Researcher: The target is the iron donor protein CyaY from an unclassified Blastocatellia bacterium, possibly just one domain of it. The binder is a nanobody.

Target: MTVEVYMSHTMSEAEFVEKAEETIAELEKAYSRLAEELDLDIEVEGGVLTVTFEEGEPGKYIVSPNSSARQVWLSARVSSFKFDWSQEKGTFVIASTGEAIRDVMTRLTREQLGDPGISL

Starting binder: QVQLQESGGGLVQAGSSLRLACAATGSGFSIVYMGWYRQAPGKQRGMVAIILRDGAAKYADSVKGRFTISRDNAKNTVYLQMNSLKPEDTATYYCHAFVLIRIGRYLEAGEYWGQGTQVTVSS

Here is the predicted structure of the unmutated complex.
Amino acid sequence: MTVEVYMSHTMSEAEFVEKAEETIAELEKAYSRLAEELDLDIEVEGGVLTVTFEEGEPGKYIVSPNSSARQVWLSARVSSFKFDWSQEKGTFVIASTGEAIRDVMTRLTREQLGDPGISL
Amino acid sequence: QVQLQESGGGLVQAGSSLRLACAATGSGFSIVYMGWYRQAPGKQRGMVAIILRDGAAKYADSVKGRFTISRDNAKNTVYLQMNSLKPEDTATYYCHAFVLIRIGRYLEAGEYWGQGTQVTVSS
């Protein structure tokens, strides 16, 4: 019992904000590299990342924190995803599958652009 | 705070049409998407239709071709036109909104639900 509770330590709000900001900064940097070659618009405002796809099928990806849930939320067109911090993986993951936010966004971006060579 | 107000439910005969409306009111928020969910007695709440501000929409398979979601971004309002209604469409219909809320200089994601409006389709 005590070991299980210890291993599931609840993240503080300050720690969550730090990890969410770092994650969003990393994603912004990754998409900025893609924008050098591709028609993307990237904005971070109020701690929220917005990636706008201008060519092909129009769309936006919005990555935003939710401090009360200690989660980072992704809205990708009409789909939404919620990610928990994984201490083991050092990133935000989908709790049920363990899939990291960067991998989810890579897959979605490949689908959006029809380009399996995309790497974030 | 964000409040969602549904309207347009009622009791109708099979084959009839209804139009639901949902307005989001409040301050300090922006809509990412809005939509409709429904729940029949003894069932889980399920997605019916979702629409983004740019008009991109998603529908449950059971309503495709019969229901149309639309939006009025100036009023933060969405509509669900329900045509060719069937008894299995009987449910409480809930408006849902995924929003960004400004908290100081930060934005955070939020979800809001309406109180629900009853749609009953008799055979």

Where is the site?

Modeller: Mostly on the target's strands, around Val48, Ile62, Trp73 and Ser80, with adjoining loops and helical Ser67. Numbering is sequential along each chain, not by an antibody scheme. All structures and binding effects here are computed from a model of the interface, not measured.

Researcher: In the binder's CDR2, Ala56 grazes target Val78. Does p.Ala56Ser tighten or loosen the modelled complex?

Modeller: Neither. Serine makes no lasting contact, while binder Ile50 settles against Val78. Position 56 seems peripheral.

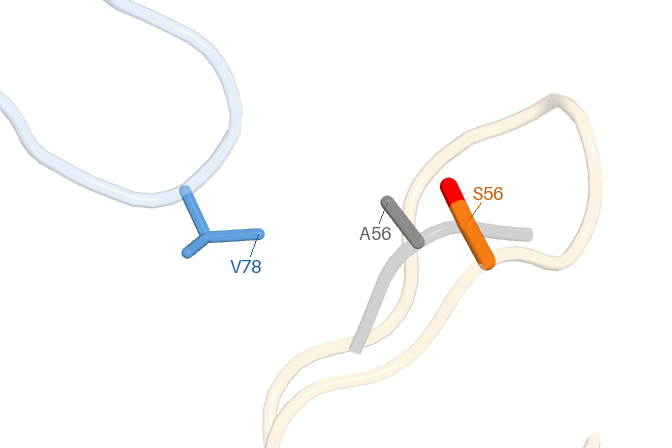
The p.Ala56Ser replacement near Val78, with the old side chain gray, the new one orange and target residues blue. Only one of the repeated predictions is pictured each time, with dashes for its possible hydrogen bonds; the text goes by what most predictions agree on, which may be fewer bonds.

Researcher: CDR3's Leu107 lies against target Val48 and forms a backbone hydrogen bond with Gly46. Would p.Leu107Ala be a predicted gain or loss?

Modeller: Neither one. The Val48 contact goes, as does binder Arg102's salt bridge to Glu45, but the backbone bond stays. New contacts from binder Ile50 and Ala109 may compensate.

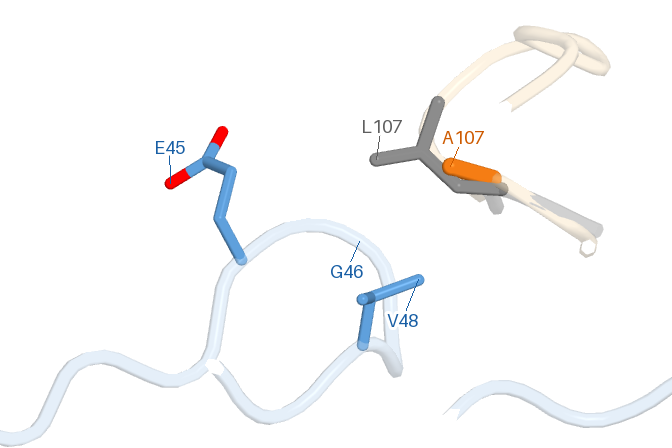
The p.Leu107Ala replacement with target Glu45, Gly46 and Val48.

Researcher: CDR2's Arg53 has no steady target contact. With p.Arg53Thr, would the complex be more or less stable?

Modeller: More stable, by prediction, so this mutant becomes the current lead. Threonine makes no contact either. Binder Ile50, Phe98 and Glu108 pick up Val78, Ser80 and Asn66 respectively, while Leu52 leaves Arg77, so the benefit is probably indirect.

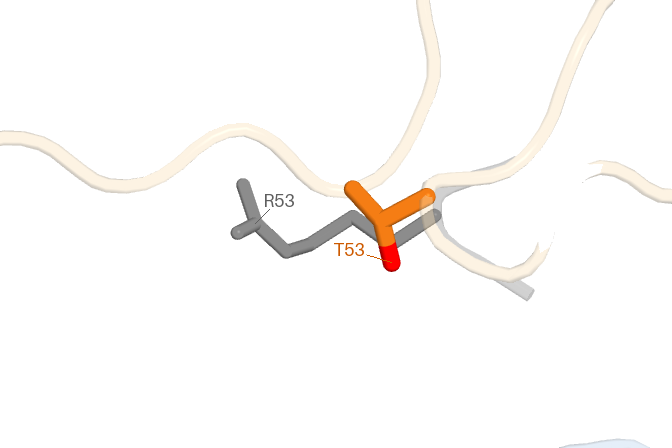
The p.Arg53Thr replacement, with no target residue close enough to draw.

Researcher: Binder Ile50 now touches Val78, and Leu107 touches Glu45 as well as Val48. Would p.Ile50Val + p.Leu107Ile be an upgrade?

Modeller: No, more of a wash in the model. Both keep their partners and Ile107 adds packing on Gly46, though binder Leu100 loses Val48. Similar hydrophobic side chains apparently do similar jobs here.

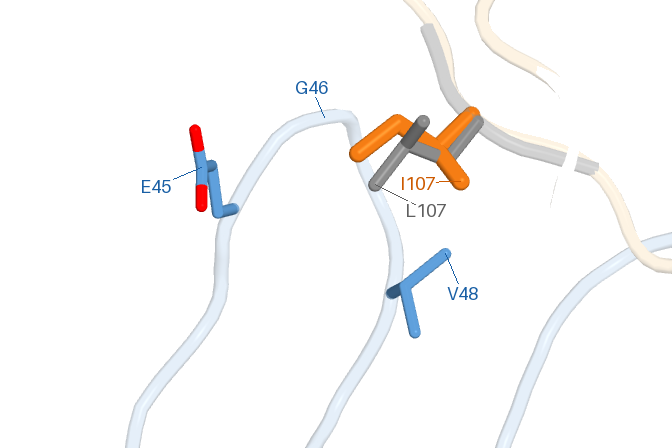
The p.Leu107Ile replacement with target Glu45, Gly46 and Val48.

Researcher: What's p.Leu107Thr likely to do, given leucine's contacts with Glu45, Gly46 and Val48?

Modeller: Diminish predicted binding. Threonine keeps the backbone bond and Val48 but loses Glu45. Since alanine is tolerated in the starting design, size is an unlikely cause; a hydroxyl may sit poorly beside hydrophobic Val48.

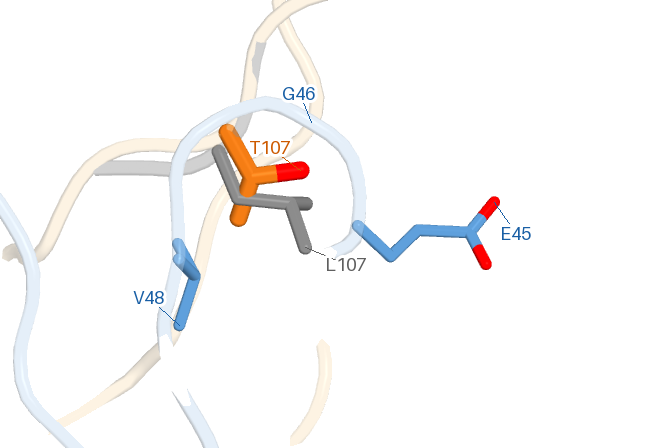
The p.Leu107Thr replacement with target Glu45, Gly46 and Val48.

Researcher: CDR3's Ala109 rests on target Trp73, and its backbone hydrogen-bonds to Pro65 and Asn66. Is p.Ala109Phe binding stronger or weaker?

Modeller: Much weaker, as computed, and no reliable pose emerges. With the backbone held so close to the target, a ring probably has no room.

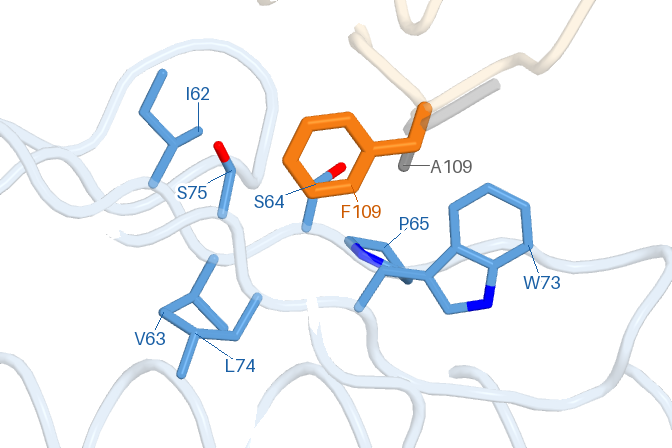
The p.Ala109Phe replacement with target Ile62, Ser64, Pro65 and Trp73.

Researcher: In CDR3, Leu100 touches target Val48 and Ile62, while Glu111 lies on Trp73 and forms a salt bridge with Lys82. Does p.Leu100Val + p.Glu111Gln tighten or loosen things?

Modeller: It greatly loosens the modelled complex, leaving the pose uncertain. Valine has less reach and glutamine lacks the charge for a salt bridge; either or both could be responsible.

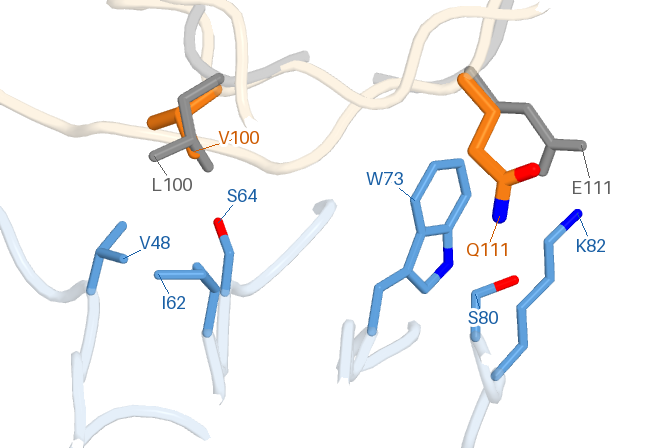
The p.Leu100Val + p.Glu111Gln replacements with target Val48, Ile62, Trp73 and Lys82.

Researcher: CDR2's Leu52 touches Val78, and Ala109 holds Pro65, Asn66 and Trp73. Is p.Leu52Phe + p.Ala109Leu a gain or a loss?

Modeller: A large predicted loss. Phe52 contacts Arg77 instead. Leu109 touches Ile62, Ser64, Trp73 and Ser75, but trades alanine's backbone bonds for one to Ser64. Bulk at 109 may displace the loop, though Phe52 could share the blame.

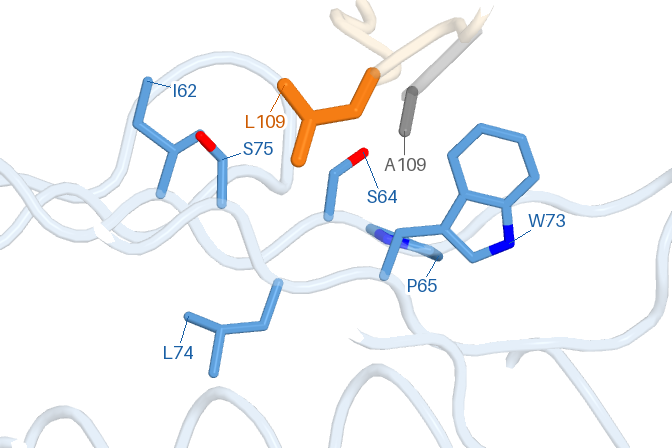
The p.Ala109Leu replacement with target Ile62, Ser64, Trp73 and Ser75.

Researcher: CDR1's Tyr33 brushes target Ser75, Arg77 and Ser80. CDR3's Glu108 lies along Pro65 to Ser67, hydrogen-bonding to the latter. Would p.Tyr33Ala + p.Glu108Asp make the complex more or less stable?

Modeller: About equally stable in the prediction. Ala33 makes no steady contact, and the shorter Asp108 loses Pro65 but keeps both bonds to Ser67. The ring appears dispensable, and either acid seems to serve.

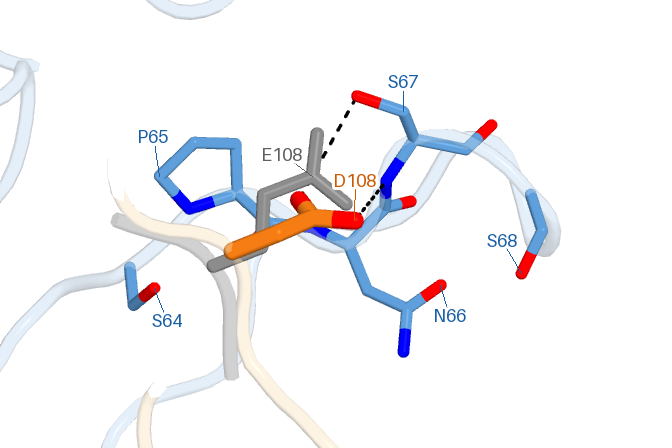
The p.Glu108Asp replacement with target Pro65, Asn66 and Ser67.

Researcher: CDR3's Phe98 sits against target Trp73, Ser75 and Ser80. Suppose someone swaps in p.Phe98Glu. Is that an upgrade?

Modeller: Yes, a large predicted upgrade, and it becomes the current lead. Glutamate still leans on Trp73 and now hydrogen-bonds to Ser80. Binder Tyr33 and Leu52 gain contacts while Leu100 and Glu108 shed some. A carboxylate plausibly suits this serine-rich patch near Lys82 better than a nonpolar ring.

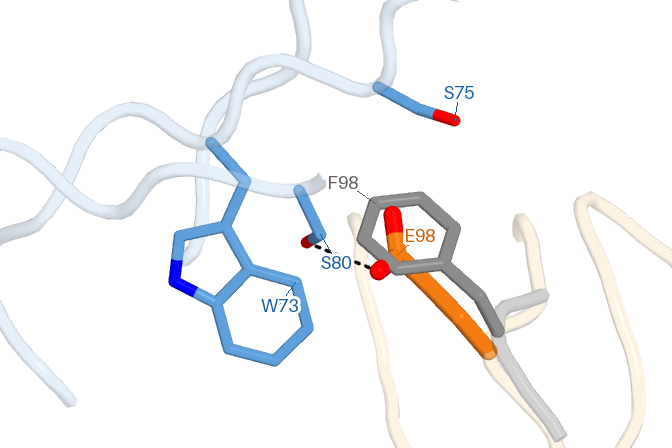
The p.Phe98Glu replacement with target Trp73, Ser75 and Ser80.

Researcher: CDR3's Ile101 has no regular partner on the target. What's p.Ile101Val likely to do?

Modeller: Likely nothing to predicted binding. Valine has no partner either, so the missing methyl group presumably goes unnoticed.

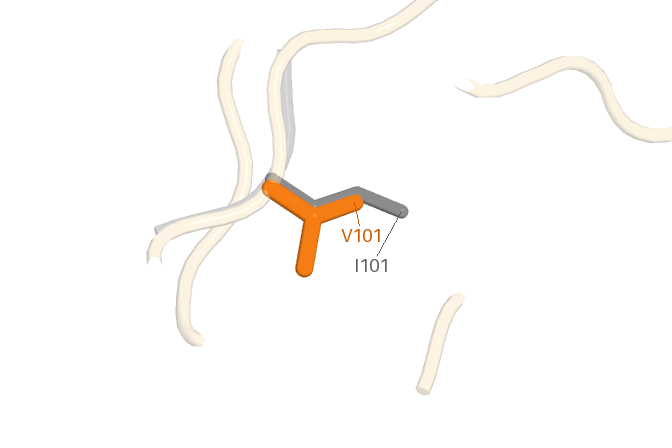
The p.Ile101Val replacement, with no target residue close enough to draw.

Researcher: Ala109 still contacts Pro65, Asn66 and Trp73. Pick the word for p.Ala109Asn binding: stronger or weaker?

Modeller: Weaker, and by a wide computed margin. Asparagine hydrogen-bonds to Ser64, Pro65 and Asn66, but the original backbone bonds disappear, and binder Glu98 switches from Ser80 to Ser75. Side-chain bonds apparently cannot make up for a closely seated backbone.

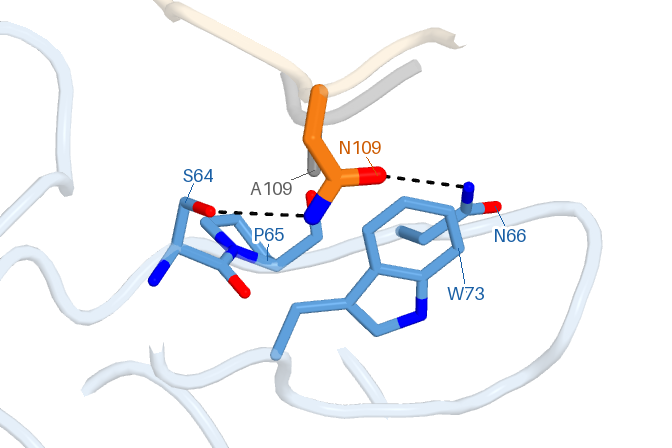
The p.Ala109Asn replacement with target Ser64, Pro65, Asn66 and Trp73.

Researcher: Leu107 covers Glu45, Gly46 and Val48, and Ala109 keeps those same partners. Does p.Leu107Trp + p.Ala109Leu tighten or loosen the modelled complex?

Modeller: It loosens it greatly. Trp107 retains only the backbone bond to Gly46. Leu109 again spreads over Ile62, Ser64, Trp73 and Ser75 and loses the Pro65 bond, and binder Arg102 releases Glu45. Crowding at 109 fits the earlier mutants, but tryptophan's share is unknown.

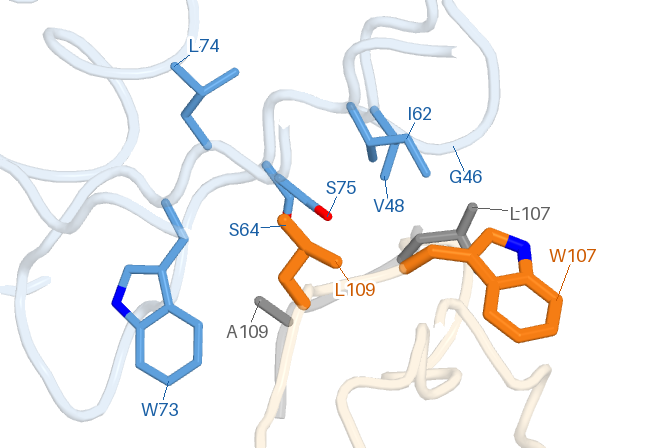
The p.Leu107Trp + p.Ala109Leu replacements with target Gly46, Val48, Ile62 and Trp73.

Researcher: Leu107 pairs its backbone with Gly46, besides that packing. Would p.Leu107Pro be a gain or a loss?

Modeller: A heavy predicted loss, with no dependable pose. Proline lacks an amide hydrogen and restricts the backbone, so it probably breaks the Gly46 pairing that every other replacement here keeps.

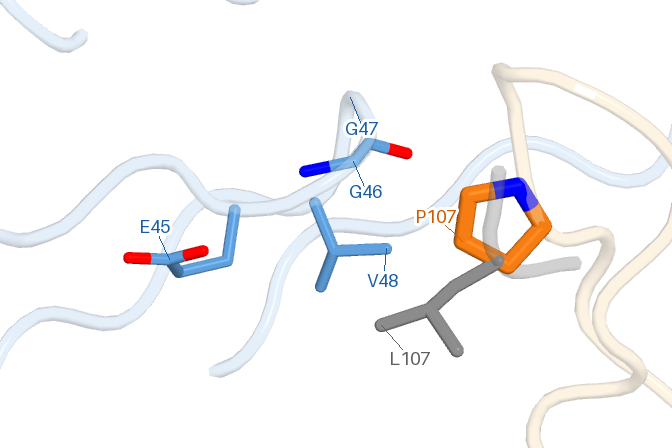
The p.Leu107Pro replacement with target Glu45, Gly46, Gly47 and Val48.

Researcher: CDR3's Gly110 only skims target Asn66 and Trp73. With p.Gly110Lys, is the complex more or less stable?

Modeller: About equally stable, as modelled. Lysine hydrogen-bonds to Ser68 while binder Glu98 loses its Ser80 bond. The two may cancel, or that bond may be only part of glutamate's advantage.

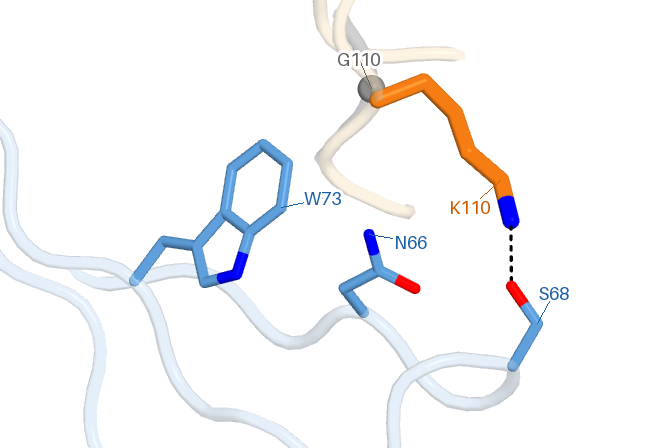
The p.Gly110Lys replacement with target Asn66, Ser68 and Trp73.

Researcher: In CDR1, Gly28 has no steady target contact and Tyr33 now rests on Ser80. Would p.Gly28Asn + p.Tyr33Met be an upgrade?

Modeller: Yes, a predicted upgrade, making this mutant the current lead. Asn28 stays off the target, Met33 keeps Ser80, and binder Leu52 loses Arg77. The contacts don't explain the gain, and neither replacement can be credited alone.

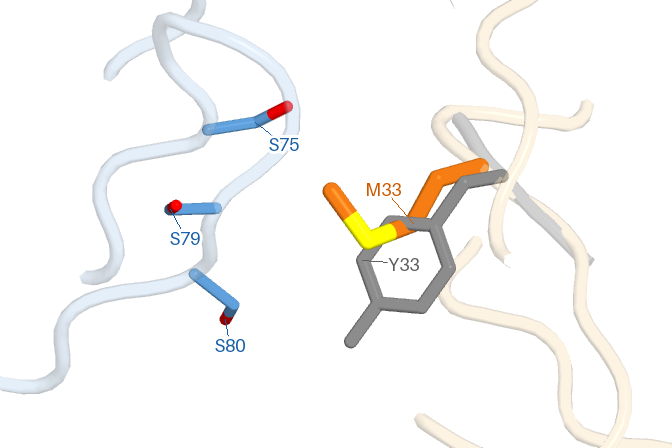
The p.Tyr33Met replacement with target Ser75, Ser79 and Ser80.

Researcher: Which design comes out best overall?

Modeller: That one, carrying p.Gly28Asn + p.Tyr33Met + p.Arg53Thr + p.Phe98Glu. Its predicted binding is far better than the starting design's, and its interface is confidently modelled.

Final binder: QVQLQESGGGLVQAGSSLRLACAATGSNFSIVMMGWYRQAPGKQRGMVAIILTDGAAKYADSVKGRFTISRDNAKNTVYLQMNSLKPEDTATYYCHAEVLIRIGRYLEAGEYWGQGTQVTVSS

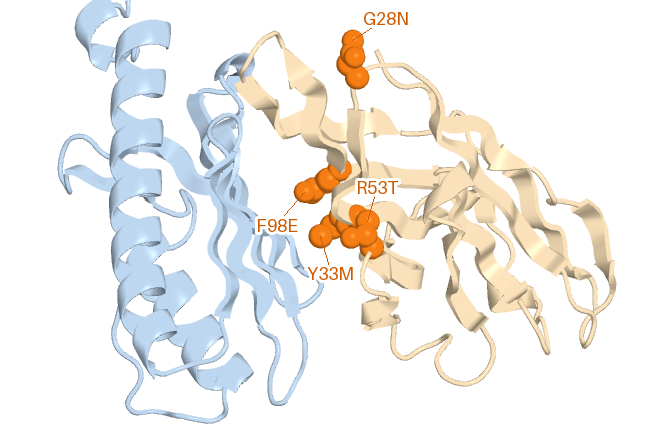
The final complex, with the target pale blue, the binder pale orange and side chains that differ from the start as orange spheres.

Researcher: So what does this target want from a binder?

Modeller: The predictions favor a CDR3 whose backbone lies close against the target, with position 107 bonded to Gly46 and 109 to Pro65 and Asn66. That suggests alanine at 109 and an aliphatic residue such as leucine or isoleucine at 107. They favor acids too: Glu98 by Trp73 and Ser80, glutamate or aspartate at 108 for Ser67, and Glu111 facing Lys82.

Around these, binder Leu100 covers Val48, Arg102 pairs with Glu45, Val32 meets Ile62 and Met33 meets Ser80, while Ile50, Leu52 and Lys58 gather on Val78. Thr53 is favored without touching the target. The predictions argue against anything larger than alanine at 109, proline or threonine at 107, and shortening Leu100 while neutralizing Glu111.